User: The target is a carrier domain-containing protein from Streptomyces, possibly a single domain of it, and the binder is an antibody Fv.

Target sequence: MKVSTQDQVAEVWRELLELDAVAVDQDFFELGGHSMLAVQVLYRLTEVTGVELALEDFFELGTIEEVAAELDRQRADRPAAELVFEGEL

Starting design: VH: DVQLQESGPSLVKPSQTLSLTCSVTGDSISTNSWSWIRKFPGNRLEYMGFVAFYGLTFYNPSLKSRISITRDTSKNQYYLDLNSVTTEDTATYYCANFGLEYWGQGTLVTVSA VL: DIVLTQSPATLSVTPGNSVSLSCRASQSVYRILHWYQQKSHESPRLLIKYASELESGIPSRFSGSGSGTDFTLSINSVETEDFGMYFCQQEFSLPWTFGGGTKLEIK

Backbone model:
Amino acid sequence: MKVSTQDQVAEVWRELLELDAVAVDQDFFELGGHSMLAVQVLYRLTEVTGVELALEDFFELGTIEEVAAELDRQRADRPAAELVFEGEL
Amino acid sequence: DVQLQESGPSLVKPSQTLSLTCSVTGDSISTNSWSWIRKFPGNRLEYMGFVAFYGLTFYNPSLKSRISITRDTSKNQYYLDLNSVTTEDTATYYCANFGLEYWGQGTLVTVSA
Amino acid sequence: DIVLTQSPATLSVTPGNSVSLSCRASQSVYRILHWYQQKSHESPRLLIKYASELESGIPSRFSGSGSGTDFTLSINSVETEDFGMYFCQQEFSLPWTFGGGTKLEIK
Repeated sequence: MKVSTQDQVAEVWRELLELDAVAVDQDFFELGGHSMLAVQVLYRLTEVTGVELALEDFFELGTIEEVAAELDRQRADRPAAELVFEGEL
Repeated sequence: DVQLQESGPSLVKPSQTLSLTCSVTGDSISTNSWSWIRKFPGNRLEYMGFVAFYGLTFYNPSLKSRISITRDTSKNQYYLDLNSVTTEDTATYYCANFGLEYWGQGTLVTVSA
Repeated sequence: DIVLTQSPATLSVTPGNSVSLSCRASQSVYRILHWYQQKSHESPRLLIKYASELESGIPSRFSGSGSGTDFTLSINSVETEDFGMYFCQQEFSLPWTFGGGTKLEIK
């Protein structure tokens, strides 16, 4: 079973913001995010998705669903061969 | 205990590159993120940018493409390069950790013909 | 960029009296605002982080309050070593920005 990009982003939010649940349309900064956490989020998102989102794009997007959509868009422009895990595709 | 120390020239001519070194003791530069800040005459502080522990950089848009922040983990140092300086770049320059909790002593750099 | 406006620009006080310094942000920075002290010829010294958390080694006469756009640094019973510049700094949005400062001076 394939984990959606949105689910991957949500897990990063929950982990770094230390929340049990998050709404995918809630602003990162309203949830307690800040610039120092954003740098950590970008690091984790690159590890999890294989896509390196630009820092300025992250600040313009702001929500799980918007970030996930942008990651999907950028992933569609790249080969998928860089993913670490195997077997589900 | 983390200590930071700036070093470099105190006088730079217009159009040259301002280059400063921050030497860090008491912590590994490769596992943390590091900042540069400057204070202009008249007490205005400006955050210049950072280099993250994994190499990501952020530069204040006010500095556009003139700024570069790099590091040398073997020397436990990180660096500021500011290209094409003018007299408006005269300031006291500070290195600091990412969260601005620990600051160097500061070094005055004067840009003058 | 988020503008931080500090007031007053200069505050004259007799040692032993209490003071409050104001910092207003041009948009909400939530509680992600820090306070620094800078004396002549010294580096900035972190006093308060996240609006109200007193930094280790800072005297308890310093305290901070506020959230959103309005923040206050309070000094209870000012001592002679407290005179100098005070800056607020937001860490909510890049580029991080500082207020213009308040000079605390002896009356």

How does this design sit on the target?

Expert: All structures and effects on binding described here are computed predictions, not laboratory measurements. Numbering runs sequentially along each chain. Binder residues carry HC or LC, for heavy or light chain, and unlabelled residues are the target's.

HC Phe50, HC Phe53, HC Tyr54 and HC Phe98 cover a helical surface formed by the target's Met36, Val39, Gln40 and Tyr43. The light chain's third binding loop, CDR-L3, meets Phe29, Ser35, Met36, Leu55 and Phe59, while CDR-L1 reaches the loop residues Glu30 and His34.

User: What happens with HC Y54E and F98R plus LC Y30I and W96Y?

Expert: This mutant is far inferior to the starting design by the score. The model cannot place it reliably, so its contacts are unknown. Originally, HC Tyr54 lies against Val39 and Tyr43 and hydrogen-bonds to the Val39 backbone, HC Phe98 covers Met36 and Val39, LC Tyr30 meets Glu30, and LC Trp96 meets Ser35 and Met36. Introducing charges beside this greasy surface may be costly, though no edit is isolated.

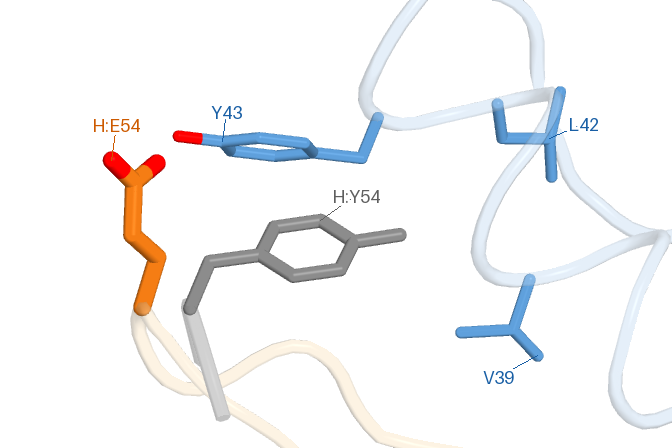
HC Y54E is overlaid on the earlier pose near Val39, Leu42 and Tyr43, with the old side chain gray, the new one orange and target residues blue. Only one of the repeated predictions is pictured each time, with dashes for its possible hydrogen bonds; the text follows the consensus of the predictions, so the two can differ.

User: And HC A52Y and F98I with LC Y30F and F92L?

Expert: By the score it is also far inferior, with no dependable pose. HC Ala52 only grazes Val39, and tyrosine may not fit there. The edits also replace the rings resting on Met36, Val39, Glu30 and Phe29, so the cause stays open.

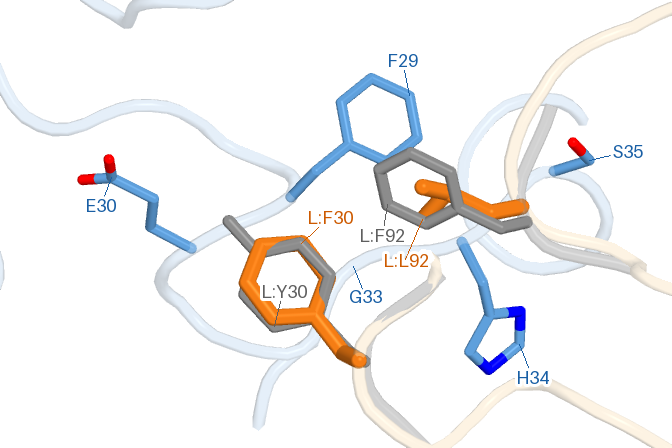
LC Y30F and F92L are overlaid on the earlier pose beside Phe29, Glu30, His34 and Ser35.

User: How about HC Y54F and L56P with LC I32F and F92Y?

Expert: The score is about level, so the starting design remains the parent sequence, the one receiving further edits. HC Phe54 lacks the hydroxyl and loses the hydrogen bond, but lies against Val39, Leu42 and Tyr43. HC Pro56 skims Glu52, where leucine skims Val39 and Leu42. LC Phe32 loses the His34 contact, and LC Tyr92 gives up Phe29 and Ser35. Gains and losses may cancel.

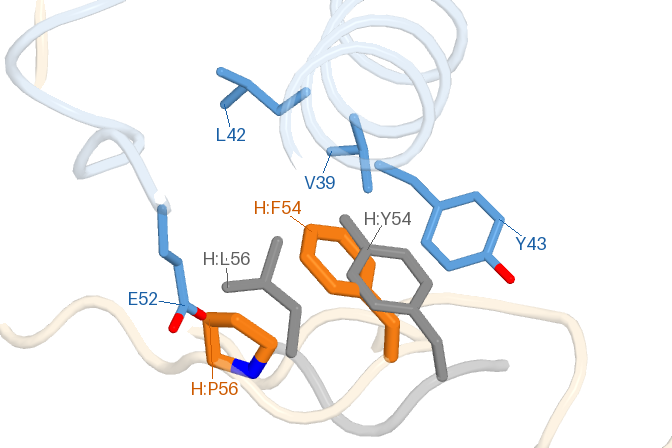
HC Y54F and L56P are shown with Val39, Leu42, Tyr43 and Glu52.

User: What do HC Y54H and F98I do?

Expert: They leave the mutant far inferior by the score, and its placement is uncertain. Both original rings touch Val39. Histidine is smaller and more polar than tyrosine, while isoleucine branches close to the backbone and may fit poorly against Met36. Either could be responsible.

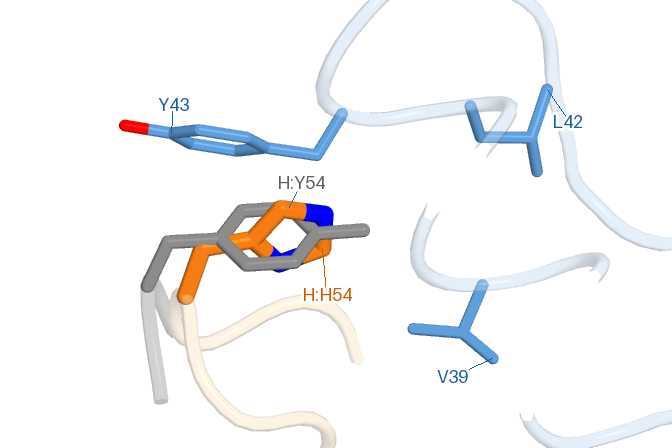
HC Y54H appears with Val39, Leu42 and Tyr43.

User: What about HC F98M with LC Y30N, S93L and W96L?

Expert: This mutant is superior by the score and becomes the parent sequence. HC Met98 keeps the contacts with Met36 and Val39, plausibly because it is nonpolar and flexible. LC Leu93 settles against Phe29, where serine only brushes Ser35, and the LC Glu91 backbone gains a hydrogen bond to Ser35. LC Asn30 leaves Glu30, and LC Leu96 touches Ser35 and Met36 more lightly than tryptophan. Shedding bulk may help the loops seat, but the credit belongs to the set.

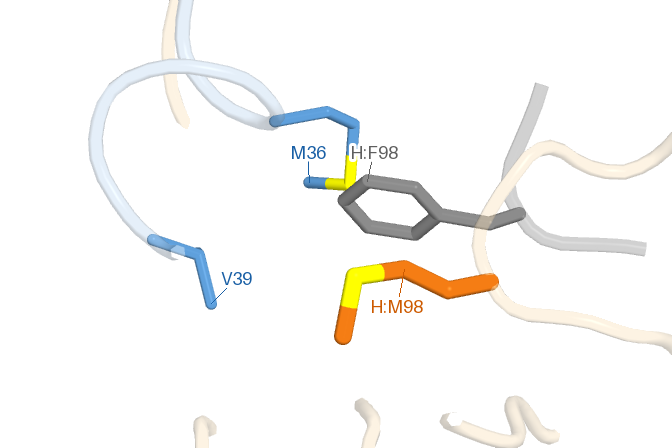
HC F98M is drawn beside Met36 and Val39.

User: How do HC S30Q and A52L fare?

Expert: The pair is far inferior by the score and yields no trustworthy pose. HC Ser30 has no regular contact with the target, and HC Ala52 is just within reach of Val39. As with tyrosine earlier, enlarging HC position 52 may cause crowding, although neither enlargement is tested alone.

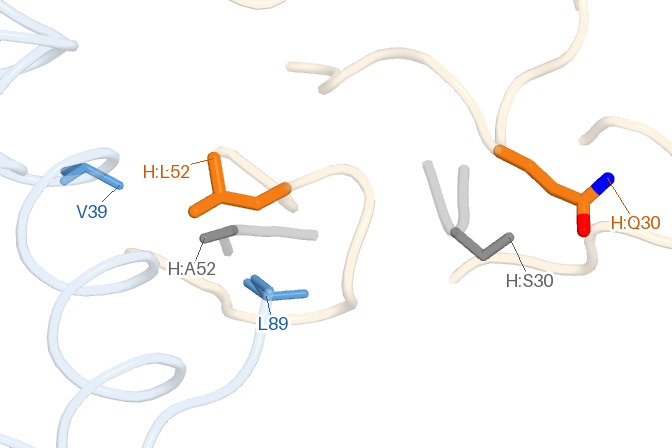
HC A52L and S30Q are shown with Val39 and Leu89.

User: And LC L94I alone?

Expert: It is inferior by the score. Leucine in this CDR-L3 position contacts Ser35, Leu55 and Phe59, whereas isoleucine keeps only Leu55 and Phe59. The two are equally large and nonpolar, so the position of the branch probably matters.

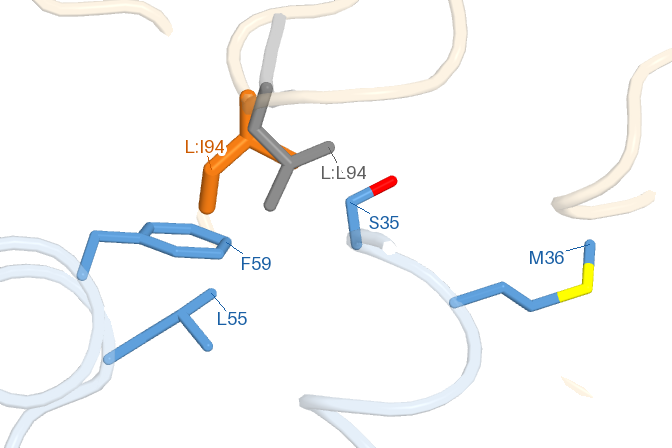
LC L94I is shown among Ser35, Met36, Leu55 and Phe59.

User: What does HC G55R do?

Expert: The score rates it far inferior. Neither glycine nor arginine holds a contact with the target, yet neighboring HC Tyr54 loses both its packing and its hydrogen bond with Val39. Glycine permits backbone angles that other residues resist, so the edit may distort CDR-H2.

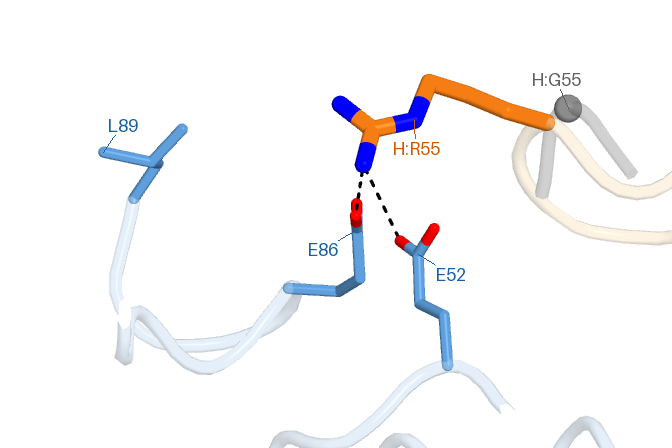
HC G55R appears with Glu52, Glu86 and Leu89.

User: What about HC S33P?

Expert: This edit is superior by the score and is carried forward. Serine in this CDR-H1 position makes no lasting contact, but proline nestles against Met36 and Val39. HC Thr31 gains Tyr43 and HC Phe53 gains Val39 and Leu42, while HC Tyr54 lets go of Val39 and Tyr43. Proline's compact, nonpolar ring seems to suit this patch and may also steady the loop.

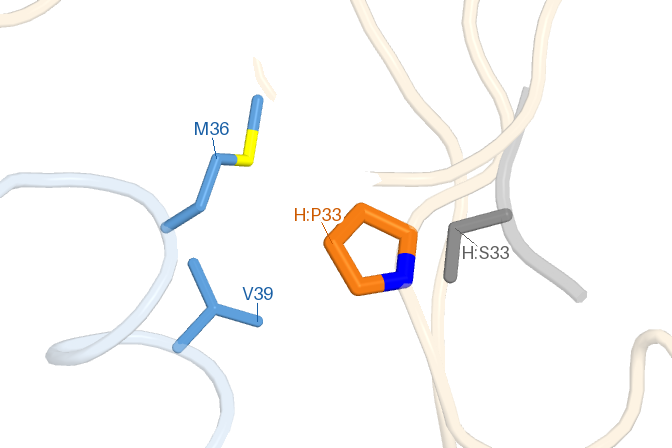
HC S33P is drawn next to Met36 and Val39.

User: How does HC F50Y with LC N30S turn out?

Expert: It is far inferior by the score, without a reliable pose. In the parent sequence, HC Phe50 rests on Met36 and Val39, while LC Asn30 only brushes Phe29. Burying a hydroxyl in that nonpolar contact is a plausible cause, but the light-chain edit may contribute.

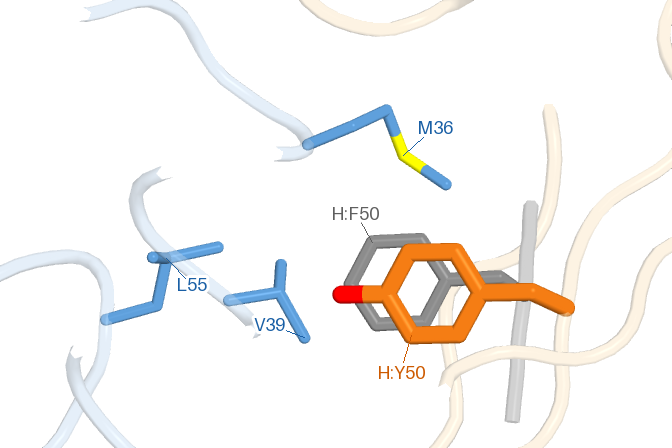
HC F50Y is shown with Met36, Val39 and Leu55.

User: And HC F50W?

Expert: That too is far inferior by the score. Tryptophan keeps Met36 and Val39 and even reaches Leu55, but HC Tyr54 loses its contact with Thr46. The contacts alone hardly explain so large a drop, though the bigger ring may strain a site sized for phenylalanine.

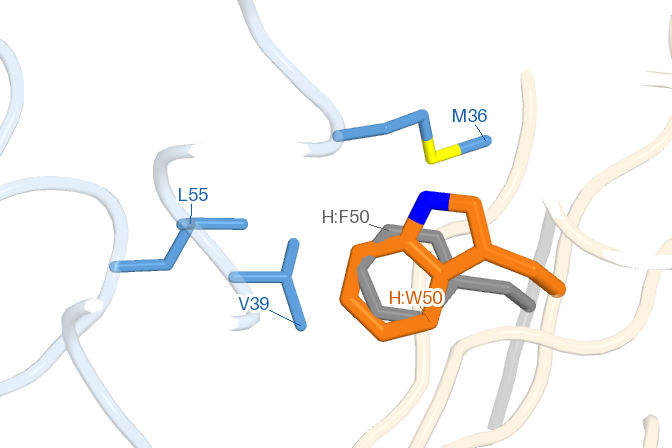
HC F50W appears beside Met36, Val39 and Leu55.

User: What happens with LC Y50F and F92L?

Expert: Together they are superior by the score, and both enter the parent sequence. LC Phe50, in CDR-L2, lies against His34, which tyrosine only grazes. LC Leu92 preserves the Phe29 contact and the backbone-to-backbone hydrogen bond with Ser35. LC Glu91 gains a hydrogen bond to His34, and LC Leu93 reaches Phe59. Trimming these side chains may allow a closer fit. LC F92L also appears in an earlier, far inferior mutant, so an edit's company matters.

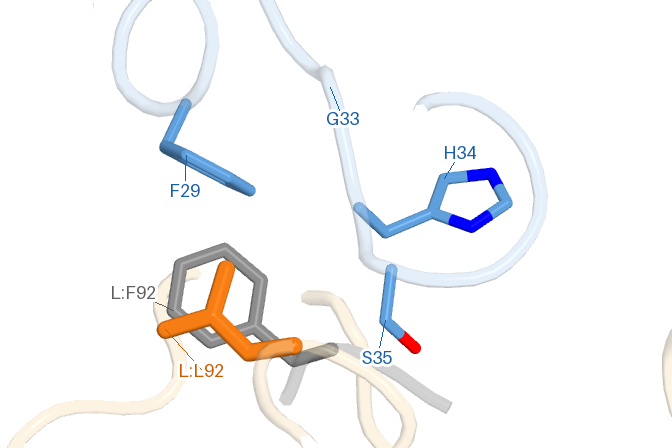
LC F92L is shown with Phe29, Gly33, His34 and Ser35.

User: How about HC Y54L with LC L92V?

Expert: The result is inferior by the score. HC Tyr54 by now contacts Thr46 and hydrogen-bonds to Glu47, whereas leucine lies against Glu52 with no polar group to offer. LC Val92 loses the Ser35 hydrogen bond and only skims Phe29, and LC Leu93 slips off Phe59. Either set of losses could account for the decline.

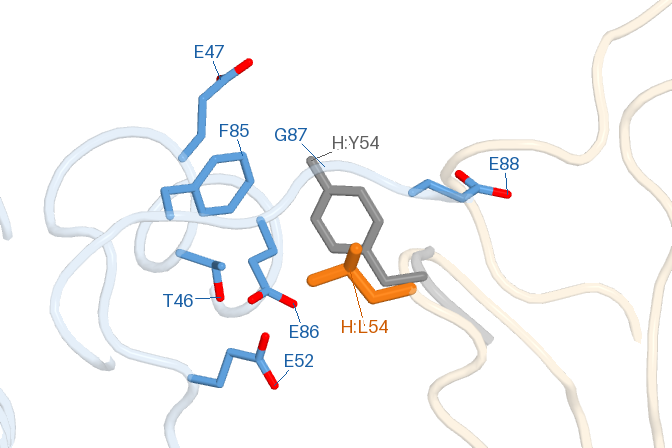
HC Y54L is drawn with nearby residues including Thr46, Glu47 and Glu52.

User: What do HC N32T and Y54N give?

Expert: They give a mutant that is superior by the score and becomes the parent sequence. HC Thr32 gives up asparagine's hydrogen bond to Gln40. HC Asn54 trades Thr46 and Glu47 for a hydrogen bond to Glu52, which HC Phe53 now touches too. An amide can donate to that carboxylate as leucine cannot, which may explain the gain, although the threonine's share is unknown.

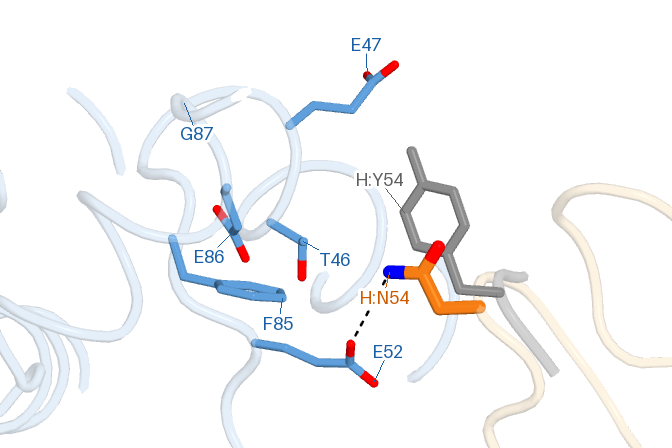
HC Y54N is shown with nearby residues including Thr46, Glu47 and Glu52.

User: And HC F53L with LC L92K?

Expert: By the score, this mutant is far inferior. HC Phe53 spans Val39, Leu42, Tyr43 and Glu52, but leucine holds none of them. HC Thr31 also loses Tyr43, HC Pro33 loses Met36, and HC Asn54 swaps its Glu52 bond for contact with Tyr43. LC Lys92 still bonds to Ser35 through its backbone and touches Phe29, and CDR-L3 gains other contacts. The missing ring is therefore the likelier cause.

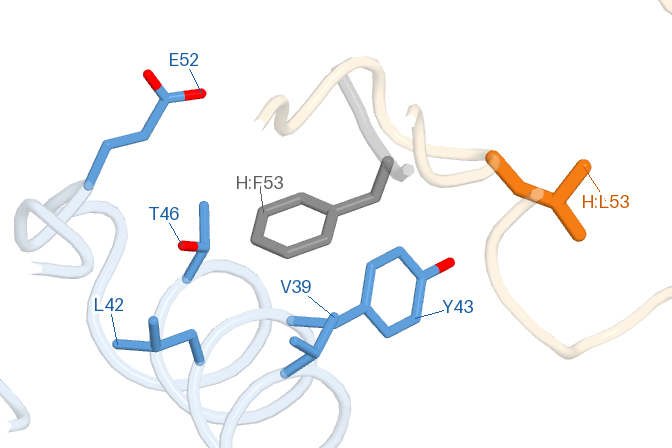
HC F53L appears with Val39, Leu42, Tyr43, Thr46 and Glu52.

User: What about HC F53D and G99N with LC I32Y and L93R?

Expert: The combination is far inferior by the score and cannot be placed with confidence. Aspartate replaces that same ring with a negative charge near Glu52, and arginine brings a positive one near Phe59. The other edits add bulk where HC Gly99 grazes Met36 and LC Ile32 meets His34. Any of these could hurt.

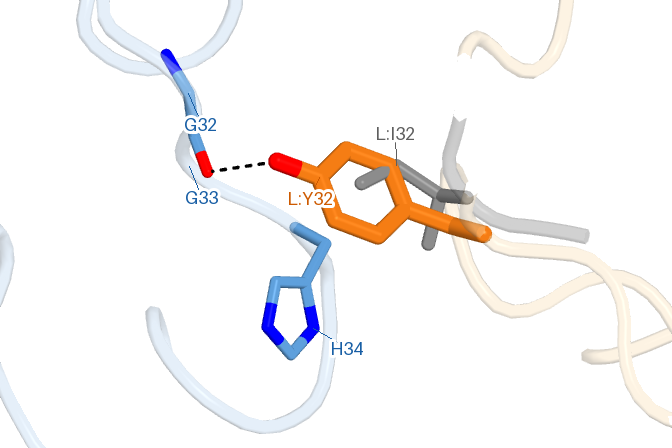
LC I32Y is drawn beside Gly32, Gly33 and His34.

User: How do LC L94E and L96Y fare?

Expert: They prove far inferior by the score, again with an uncertain pose. LC Leu94 lies against Ser35 and Phe59, and LC Leu96 against Met36. Glutamate probably suits the aromatic Phe59 poorly, and tyrosine brings a hydroxyl toward Met36, but their effects cannot be separated.

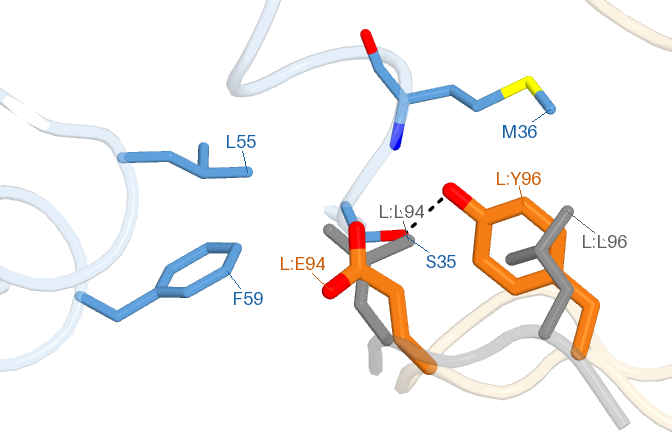
LC L94E and L96Y are shown with Ser35, Met36, Leu55 and Phe59.

User: Which design is best overall?

Expert: It is the one carrying HC N32T, S33P, Y54N and F98M with LC Y30N, Y50F, F92L, S93L and W96L. It is far superior to the start by the score, and its interface is predicted with confidence.

Final design: VH: DVQLQESGPSLVKPSQTLSLTCSVTGDSISTTPWSWIRKFPGNRLEYMGFVAFNGLTFYNPSLKSRISITRDTSKNQYYLDLNSVTTEDTATYYCANMGLEYWGQGTLVTVSA VL: DIVLTQSPATLSVTPGNSVSLSCRASQSVNRILHWYQQKSHESPRLLIKFASELESGIPSRFSGSGSGTDFTLSINSVETEDFGMYFCQQELLLPLTFGGGTKLEIK

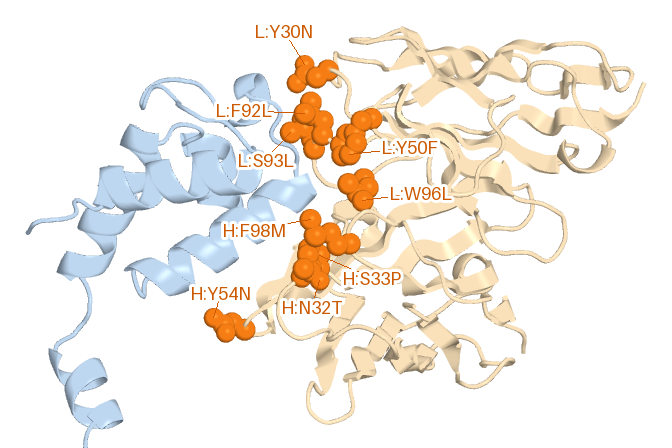
The whole final complex shows the target in pale blue, the binder in pale orange and the side chains that differ from the start as orange spheres.

User: What does this target want from a binder?

Expert: The predictions favor closely fitted nonpolar side chains around the target's Met36 and Val39, supplied by HC Pro33, HC Phe50, HC Met98 and LC Leu96. They also favor the ring of HC Phe53 across Val39, Leu42 and Tyr43, and the shape of LC Leu94 against Ser35 and Phe59. LC Ile32 and LC Phe50 flank His34.

Hydrogen bonds complete the modelled interface: HC Asn54 pairs with Glu52, LC Glu91 with His34, LC Asn30 with the Phe29 backbone, and the backbones of LC Glu91 and LC Leu92 with Ser35.

The single edits argue against tryptophan at HC 50, isoleucine at LC 94 and arginine in place of HC Gly55. Less certainly, since these changes come in groups, the predictions disfavor enlarging HC Ala52, removing the HC Phe53 ring, using isoleucine at HC 98 or tyrosine at LC 96, and placing charges against the nonpolar patches.